# Designing a nanobody against a STAS domain

The target is a STAS domain-containing protein from Methanoregulaceae, and the binder is a nanobody. Every structure and every verdict on binding here comes from computation, not from the bench. Each mutant is built on the best design so far, and its substitutions are kept only if it scores above that design. Residues are numbered sequentially along each chain shown, not by an antibody scheme.

Target: MEKNPQIIRLSGRIDATTAPGMEKELFSGIEEGTRAMIIDLEAVDYMSSAGLRVLLSALKKMKSVGGEVRLSSLQPHVREVFEMTGFSRLFTICADIDDAQTSF

Starting nanobody: EVQLAESGGGLVEPGGSLRLSCAASGRGFVILAMGWGRQAPGKQRELVATIDFAGYIEYVDSVKGRFTISRDNAKNTVYLQMNSLKPEDTAVYYCNAEWLNAGFDLFNSWGQGTQVTVSS

The two are predicted to dock like this:
């Protein structure tokens, strides 16, 4: 069993114009065989519904292949978005990358 | 399920204004985004303006600077202020909502529509 999850670091605003690039990056990792993924949101200061849709799709895809996804380092504003939408109950959210790796 | 109730359509002269309103109702659901689409006779429905829970707004180019979308999150209500109306804006305007149920299934719903007619 591999102990080294793929770490994908996102940054900036995740909106309708940037979400397609995020989607390609996440799904490329899954297609290449990633089954343990950490999505680092430390540098993400804005998350729209377009970003949430991509995260939901990636989570469902990973679950369908027996994989696991964790989120790390949510900024307070983004954390509020996840709590408001209920995504905080859907995703495993860790304080930072070290926490996310240890939990695997 | 989510129900959408539009109001505010009507007949107006070119250059005039209308304000559309749409309230989303239901229980146990989270609205991710709301907006407006329109369908002119003989054309396909097109999204015109959207606003999501984070305040991200999109417009089609043909209405930029003339239409303003806003949302009252406490009421799950979206508004479309339509200024400087042109005959080309004549269409049935439909409220749109993207929402999640308790199981995190994603849905996209449309209202029954309200007629906007711009003619001299």

The starting nanobody uses all three of its loops (CDRs). In CDR1, Val30 rests on the target's Thr85. In CDR2, Asp52 hydrogen-bonds to Ser49, Phe53 spreads over Ser48, Ser49, Leu52, Val81 and Thr85, Ala54 meets Tyr46, and Tyr56 lies by Asp15 and Ala16. In CDR3, Glu98 forms a salt bridge with the target's Arg53, Leu100 and Phe104 cover a greasy patch around Phe87 and Leu90, and Leu106 leans on Arg53.

## 1. Positions 100 and 103

The first mutant has threonine in place of Leu100 and asparagine in place of Gly103, both in CDR3. Leu100 sits against the target's Phe87, while Gly103 makes no lasting contact.

It scores above the starting design and becomes the best design so far. The nanobody shifts on the target: Thr100 now meets Leu56, Asn103 hydrogen-bonds to Lys63, and Val30 moves from Thr85 to Gly86, Phe87 and Leu90. Asparagine's polar side chain probably helps beside a lysine, though the two substitutions cannot be separated.

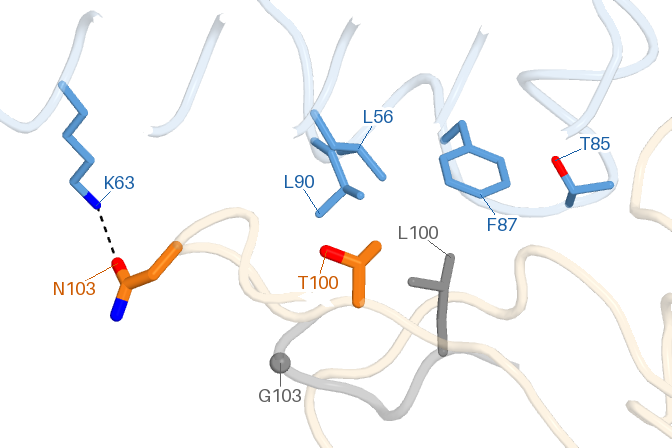
Threonine in place of Leu100 and asparagine in place of Gly103, near the target's Leu56, Lys63 and Phe87; old side chains are gray, new ones orange and target residues blue. Dashes in these pictures mark polar contacts in a single prediction; only those that persist from model to model count as bonds in the text.

## 2. Positions 103 and 104

This mutant carries tryptophan in place of Asn103 and isoleucine in place of Phe104. Asn103 holds its hydrogen bond to Lys63, and Phe104 now lies across the target's Leu56, Leu59, Lys60 and Leu90.

Predicted affinity decreases greatly, and the best design so far stands. The model finds no placement it can trust, so there are no new contacts to read. Isoleucine is smaller than phenylalanine and has no ring, so it probably covers this greasy surface less well.

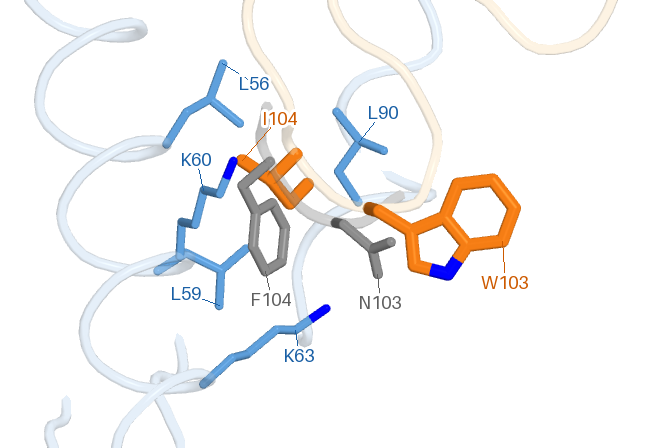
Tryptophan in place of Asn103 and isoleucine in place of Phe104, with the target's Leu56, Leu59, Lys60, Lys63 and Leu90.

## 3. Positions 98, 101 and 102

Here threonine stands in place of Glu98, aspartate in place of Asn101 and glutamate in place of Ala102. Glu98 pairs with the target's Arg53; Asn101 and Ala102 only graze the surface near Leu90, with Ala102 also close to Lys63.

The mutant is a far poorer predicted binder and is set aside. Its position on the target is too uncertain to interpret. Threonine has no charge to offer Arg53, which is a likely part of the loss, but the two added acids may matter too.

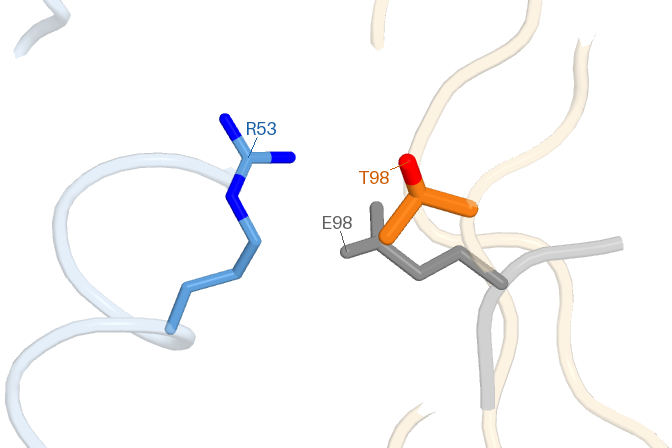
Threonine in place of Glu98, beside the target's Arg53.

## 4. Positions 52, 100 and 104

The substitutions are lysine in place of Asp52, serine in place of Thr100 and methionine in place of Phe104. Asp52 hydrogen-bonds to the backbone of the target's Ser49, Thr100 touches Leu56, and Phe104 covers Leu56, Leu59, Lys60 and Leu90.

This combination is predicted to weaken binding severely, so none of it is kept. No reliable pose emerges. Lysine reverses the charge at position 52 and probably cannot replace aspartate's role there, though the share of each substitution is unknown.

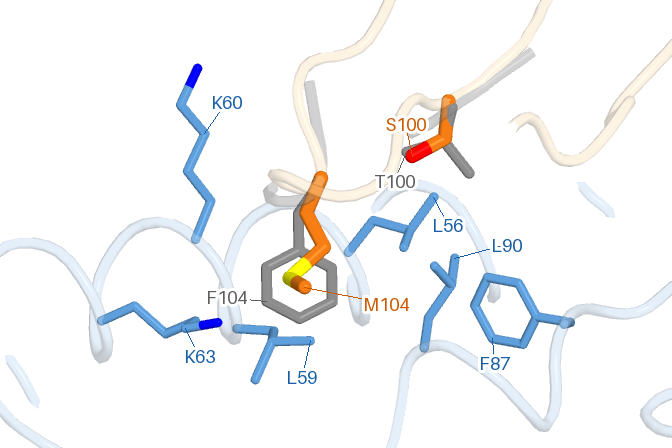
Serine in place of Thr100 and methionine in place of Phe104, near the target's Leu56, Leu59, Lys60 and Leu90.

## 5. Positions 52 and 100

Glycine takes the place of Asp52, and phenylalanine the place of Thr100. The old residues are the same two as before: Asp52 bonded to Ser49, Thr100 resting on Leu56.

The mutant scores far below the best design so far, which is unchanged. Again the model cannot settle the complex. Glycine has no side chain with which to keep the bond to Ser49, a plausible cause, but the much larger residue at 100 may be equally to blame.

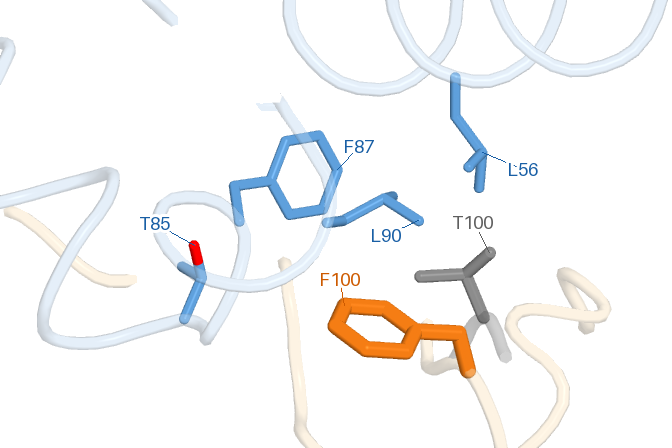
Phenylalanine in place of Thr100, with the target's Leu56, Thr85, Phe87 and Leu90.

## 6. Positions 29 and 30

In CDR1, leucine goes in place of Phe29 and proline in place of Val30. Phe29 has no lasting contact with the target; Val30 sits on Gly86, Phe87 and Leu90.

Together they are predicted to strengthen binding, and both are carried forward. Pro30 keeps all three of Val30's contacts, and Leu29 still touches nothing. Elsewhere, Leu32 reaches the target's Leu52 and Thr100 reaches Phe87, while Phe53 leaves Met47. These small changes do not clearly explain the gain.

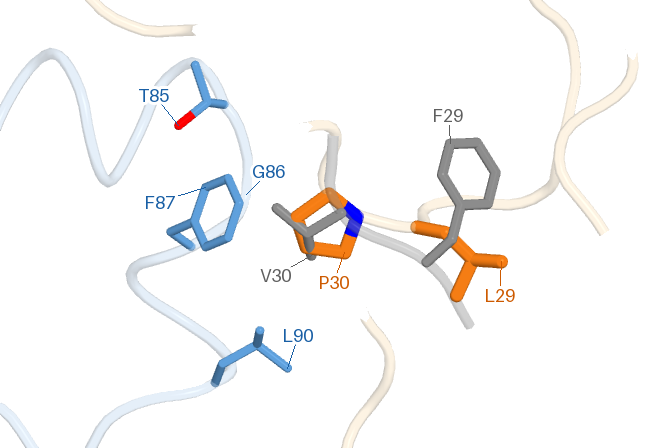
Leucine in place of Phe29 and proline in place of Val30, by the target's Thr85, Gly86, Phe87 and Leu90.

## 7. Positions 56 and 98

This mutant has leucine in place of Tyr56 and tyrosine in place of Glu98. Tyr56 just brushes the target's Tyr46, whereas Glu98 holds the salt bridge to Arg53.

It is predicted to bind much worse, and the best design so far remains. There is no dependable pose to examine. Tyrosine is neutral and cannot form a salt bridge with Arg53, which probably contributes.

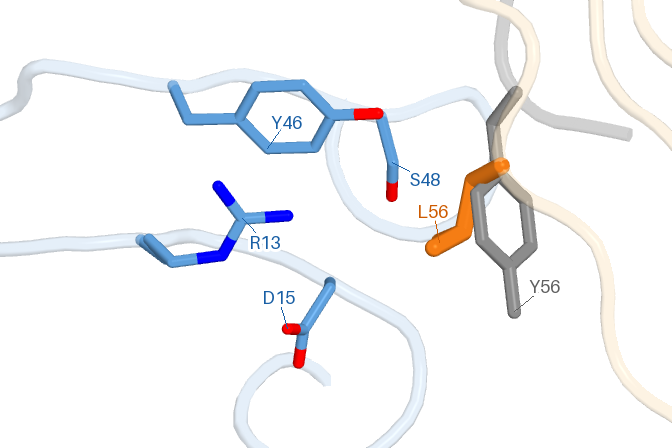
Leucine in place of Tyr56, near the target's Arg13, Asp15, Tyr46 and Ser48.

## 8. Positions 30, 31 and 100

Valine returns in place of Pro30, a second valine goes in place of Ile31, and leucine returns in place of Thr100. Pro30 covers Gly86, Phe87 and Leu90, Ile31 skims Phe87, and Thr100 touches Leu56 and Phe87.

Predicted affinity decreases, and the substitutions are dropped. The nanobody shifts: Val30 is back on Thr85, Leu100 on Phe87 alone and Tyr56 beside Asp15, all as in the starting design. Val31 touches nothing, and Leu32 loses Leu52, Leu56 and Phe87. That lost greasy contact may account for part of the drop.

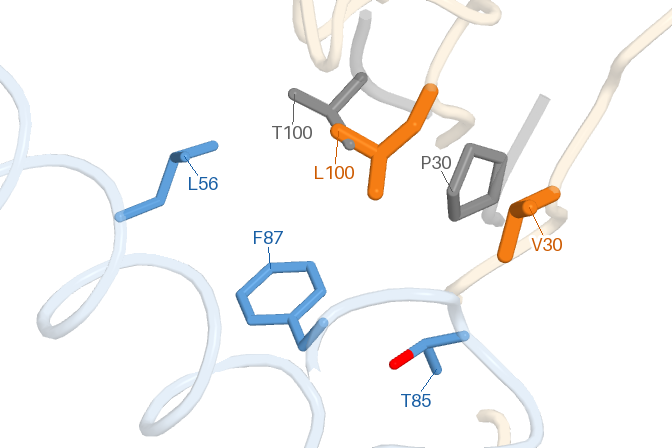
Valine in place of Pro30 and leucine in place of Thr100, with the old binder laid onto the new pose, near the target's Leu56, Thr85 and Phe87.

## 9. Positions 30, 31 and 53

The same two valines, in place of Pro30 and Ile31, now come with leucine in place of Phe53. Phe53 lies over a broad patch of the target: Ser48, Ser49, Leu52, Val81, Phe82, Thr85 and Phe87.

The mutant scores far below the best design so far. Val30 keeps the contacts of Pro30, but Val31 makes none, and Leu53 reaches only Leu52, Val81 and Thr85. Asn103 also loses its bond to Lys63. Leucine is smaller than phenylalanine and not aromatic, so it probably fills this patch less well.

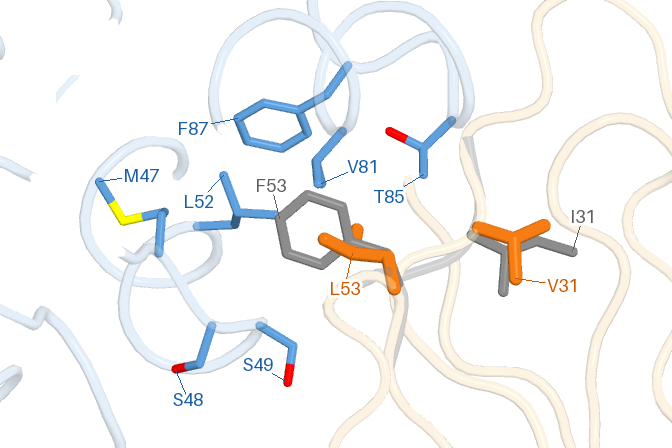
Valine in place of Ile31 and leucine in place of Phe53, with the target's Ser48, Ser49, Leu52, Val81, Thr85 and Phe87.

## 10. Positions 31, 55 and 56

Valine is placed once more in place of Ile31, with proline in place of Gly55 and glutamate in place of Tyr56. Ile31 and Tyr56 barely meet the target, at Phe87 and Tyr46 respectively, and Gly55 makes no lasting contact.

This is a better predicted binder, and all three substitutions are carried forward. The backbones of Val31 and the target's Thr85 now hydrogen-bond, Pro55's backbone bonds to Tyr46, and Glu56 bonds to Ser48. Glutamate's polar group probably suits that serine, although it also sits near Asp15, which has the same charge.

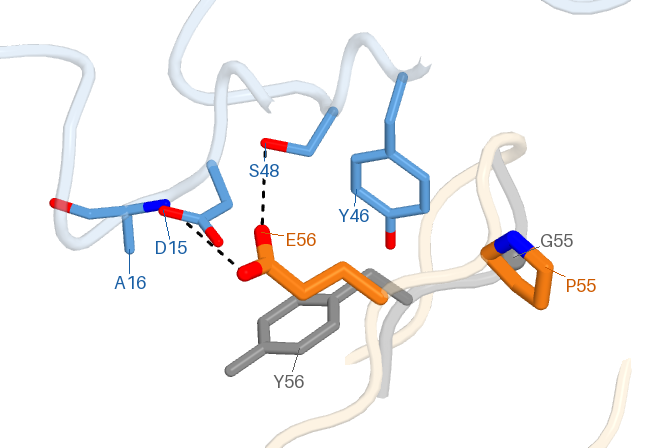
Proline in place of Gly55 and glutamate in place of Tyr56, near the target's Asp15, Ala16, Tyr46 and Ser48.

## 11. Positions 53, 54 and 100

Leucine goes in place of Phe53, phenylalanine in place of Ala54 and phenylalanine in place of Thr100. Phe53 now rests on the target's Met84 and Thr85. Ala54 nestles against Tyr46 and Ser48 while its backbone bonds to His77, and Thr100 touches Leu56.

Binding is predicted to weaken greatly, and the best design so far is kept. The model gives no firm pose. Phenylalanine is far larger than alanine and may not fit at 54, but the other two changes could also be responsible.

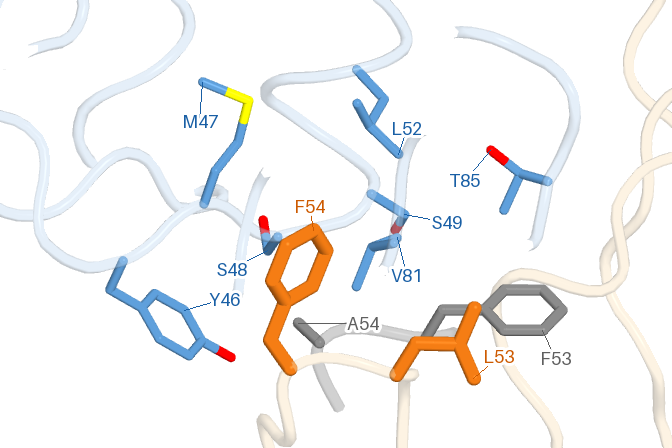
Leucine in place of Phe53 and phenylalanine in place of Ala54, with the target's Tyr46, Ser48, Ser49, Val81 and Thr85.

## 12. Positions 55, 100 and 106

The substitutions are leucine in place of Pro55, proline in place of Thr100 and methionine in place of Leu106. Pro55 bonds to Tyr46 through its backbone, Thr100 meets Leu56, and Leu106 lies on the target's Arg53 and Leu56.

The mutant is predicted to bind far worse and goes no further. Leu55 touches nothing, Pro100 moves to Phe87 and Leu90, and Met106 keeps Leu56 but not Arg53. Pro30 also leaves Phe87 and Leu90. The loss fits these missing contacts, but no single substitution can be blamed.

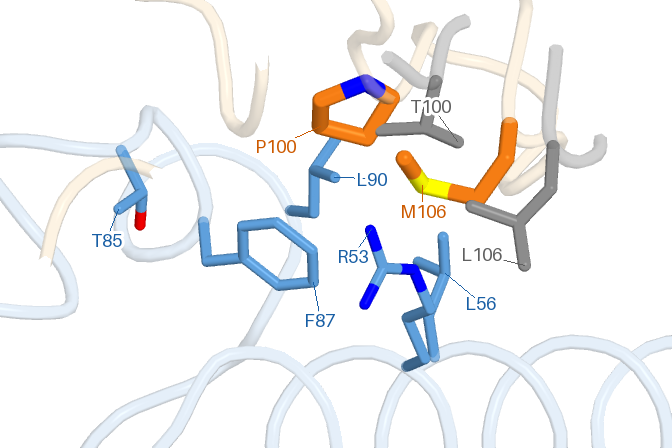
Proline in place of Thr100 and methionine in place of Leu106, near the target's Arg53, Leu56, Phe87 and Leu90.

## 13. Positions 52 and 55

Asparagine replaces Asp52, and glutamate goes in place of Pro55. Asp52 hydrogen-bonds to both the backbone and the side chain of the target's Ser49; Pro55 keeps its backbone bond to Tyr46.

The mutant scores below the best design so far. Asn52 still touches Ser49 but makes neither hydrogen bond, and Glu55 contacts nothing. Phe53 gains Leu52, Val81 and Phe82, which evidently does not compensate. Asparagine is similar in size to aspartate but uncharged, so the lost charge may matter.

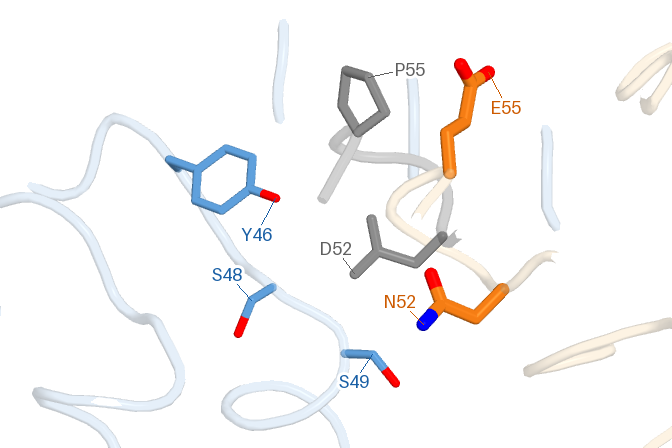
Asparagine in place of Asp52 and glutamate in place of Pro55, beside the target's Tyr46, Ser48 and Ser49.

## 14. Positions 54 and 56

Valine is put in place of Ala54 and methionine in place of Glu56. Ala54 sits on Tyr46 and Ser48 with its backbone bonded to His77, and Glu56 bonds to Ser48 despite nearby Asp15.

Predicted affinity falls sharply, and neither change is kept. Val54 still meets Tyr46 and Ser48, but the bond to His77 is gone, and Met56 touches nothing. Methionine cannot supply glutamate's charged, polar group, which probably explains the lost bond to Ser48.

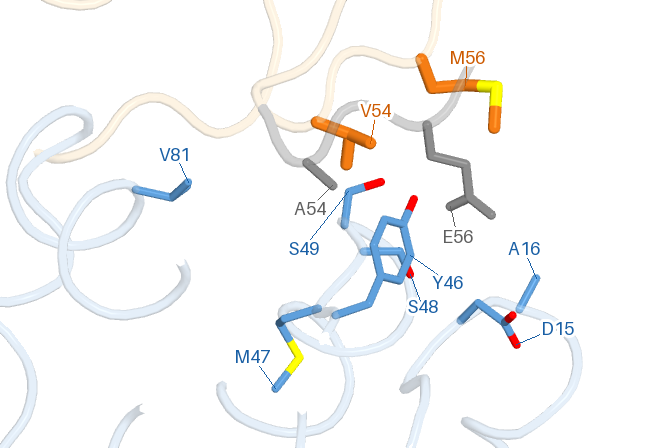
Valine in place of Ala54 and methionine in place of Glu56, near the target's Asp15, Tyr46, Ser48 and Ser49.

## 15. Positions 54 and 98

Here histidine stands in place of Ala54 and aspartate in place of Glu98. Ala54 has the contacts just described, and Glu98 is still paired with the target's Arg53.

The result is a much poorer predicted binder, so the best design so far holds. No convincing pose is found. Aspartate keeps the negative charge but is shorter, so it may reach Arg53 less well; the bulk of histidine at 54 is an equally possible cause.

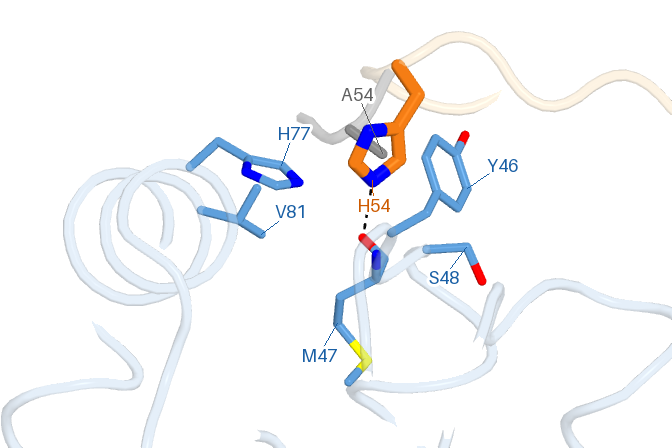
Histidine in place of Ala54, with the target's Tyr46, Met47, Ser48, His77 and Val81.

## 16. Positions 53 and 54

Histidine goes in place of Phe53 and arginine in place of Ala54. Phe53 rests on Met84 and Thr85, next to Ala54 on Tyr46 and Ser48.

This mutant is predicted to bind worse. His53 gains a hydrogen bond to the backbone of Met47 and touches Ser48, Ser49, Val81 and Thr85, but leaves Met84. Arg54 stays on Tyr46 and Ser48 without the backbone bond to His77, and the backbone bonds from Val31 and Pro55 vanish as well. Those losses probably outweigh the gains.

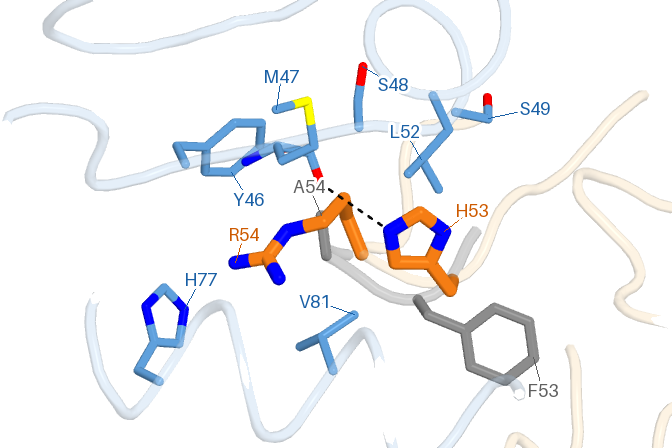
Histidine in place of Phe53 and arginine in place of Ala54, near the target's Tyr46, Met47, Ser48, His77 and Val81.

## 17. Positions 30, 33 and 53

Valine goes in place of Pro30, glutamate in place of Ala33 and tyrosine in place of Phe53. Pro30 covers Gly86, Phe87 and Leu90, Ala33 only grazes the target's Ser49 and Arg53, and Phe53 rests on Met84 and Thr85.

The mutant scores above the best design so far and replaces it. Val30 and Tyr53 keep the contacts of the residues they replace. Glu33 adds a hydrogen bond to Ser49 and a salt bridge with Arg53, and Glu56 now pairs with Arg13. The new acid facing a basic arginine is the likeliest source of the gain, though it was not tested alone.

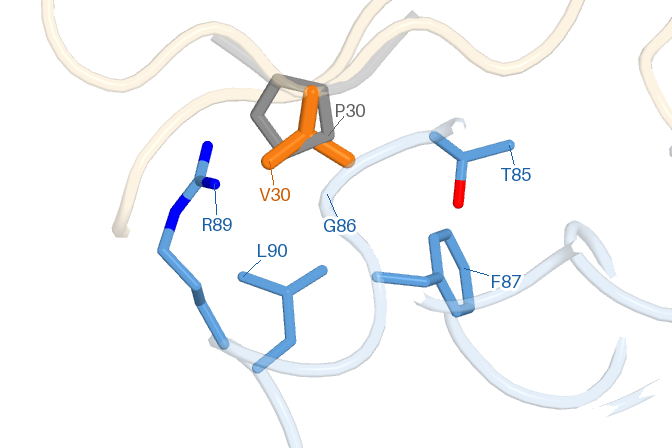
Valine in place of Pro30, with the target's Thr85, Gly86, Phe87, Arg89 and Leu90.

## The final design

The last mutant is the best overall, and its predicted binding is far better than that of the starting nanobody.

Final nanobody: EVQLAESGGGLVEPGGSLRLSCAASGRGLVVLEMGWGRQAPGKQRELVATIDYAPEIEYVDSVKGRFTISRDNAKNTVYLQMNSLKPEDTAVYYCNAEWTNANFDLFNSWGQGTQVTVSS

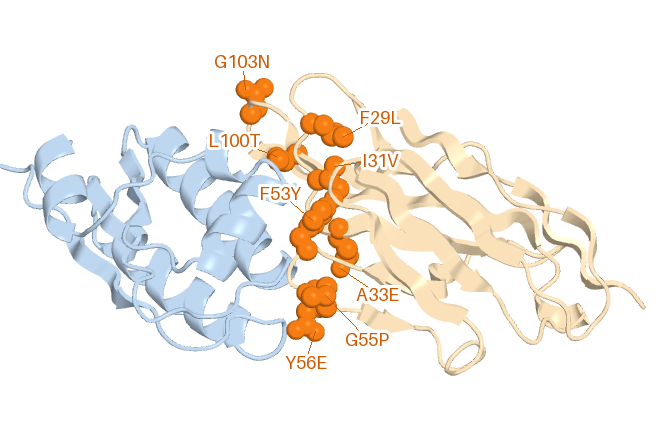
The whole final complex, with the target in pale blue, the binder in pale orange and the side chains that differ from the start as orange spheres.

## What this target wants from a binder

The predictions favor acids facing the target's Arg53. Glu98 holds it throughout, and mutants with threonine, tyrosine or aspartate there all do much worse; Glu33 adds a second acid. Asp52 looks similarly valuable for its bonds to Ser49, since lysine, glycine and asparagine all appear in losing mutants.

Greasy surface calls for rings. Phe104 covers Leu56, Leu59 and Leu90, and neither isoleucine nor methionine appears in a successful mutant. Position 53 does well with phenylalanine or tyrosine, and poorly with leucine or histidine. Position 30 accepts valine or proline.

Some places favor restraint. Ala54 is best left small: phenylalanine, valine, histidine and arginine all accompany losses. Threonine is the favored choice at 100, where leucine, serine, phenylalanine and proline fare worse. At 55, proline is favored over leucine or glutamate, and at 56 glutamate is favored over greasy leucine or methionine.

Nearly all of these substitutions were tried in company, so each lesson is a lean, not a proof. Valine at 31, for example, appears in both losing and winning mutants. The safest course the predictions suggest is to keep the acids at 33, 52 and 98 and the rings at 53 and 104, and to avoid bulk at 54.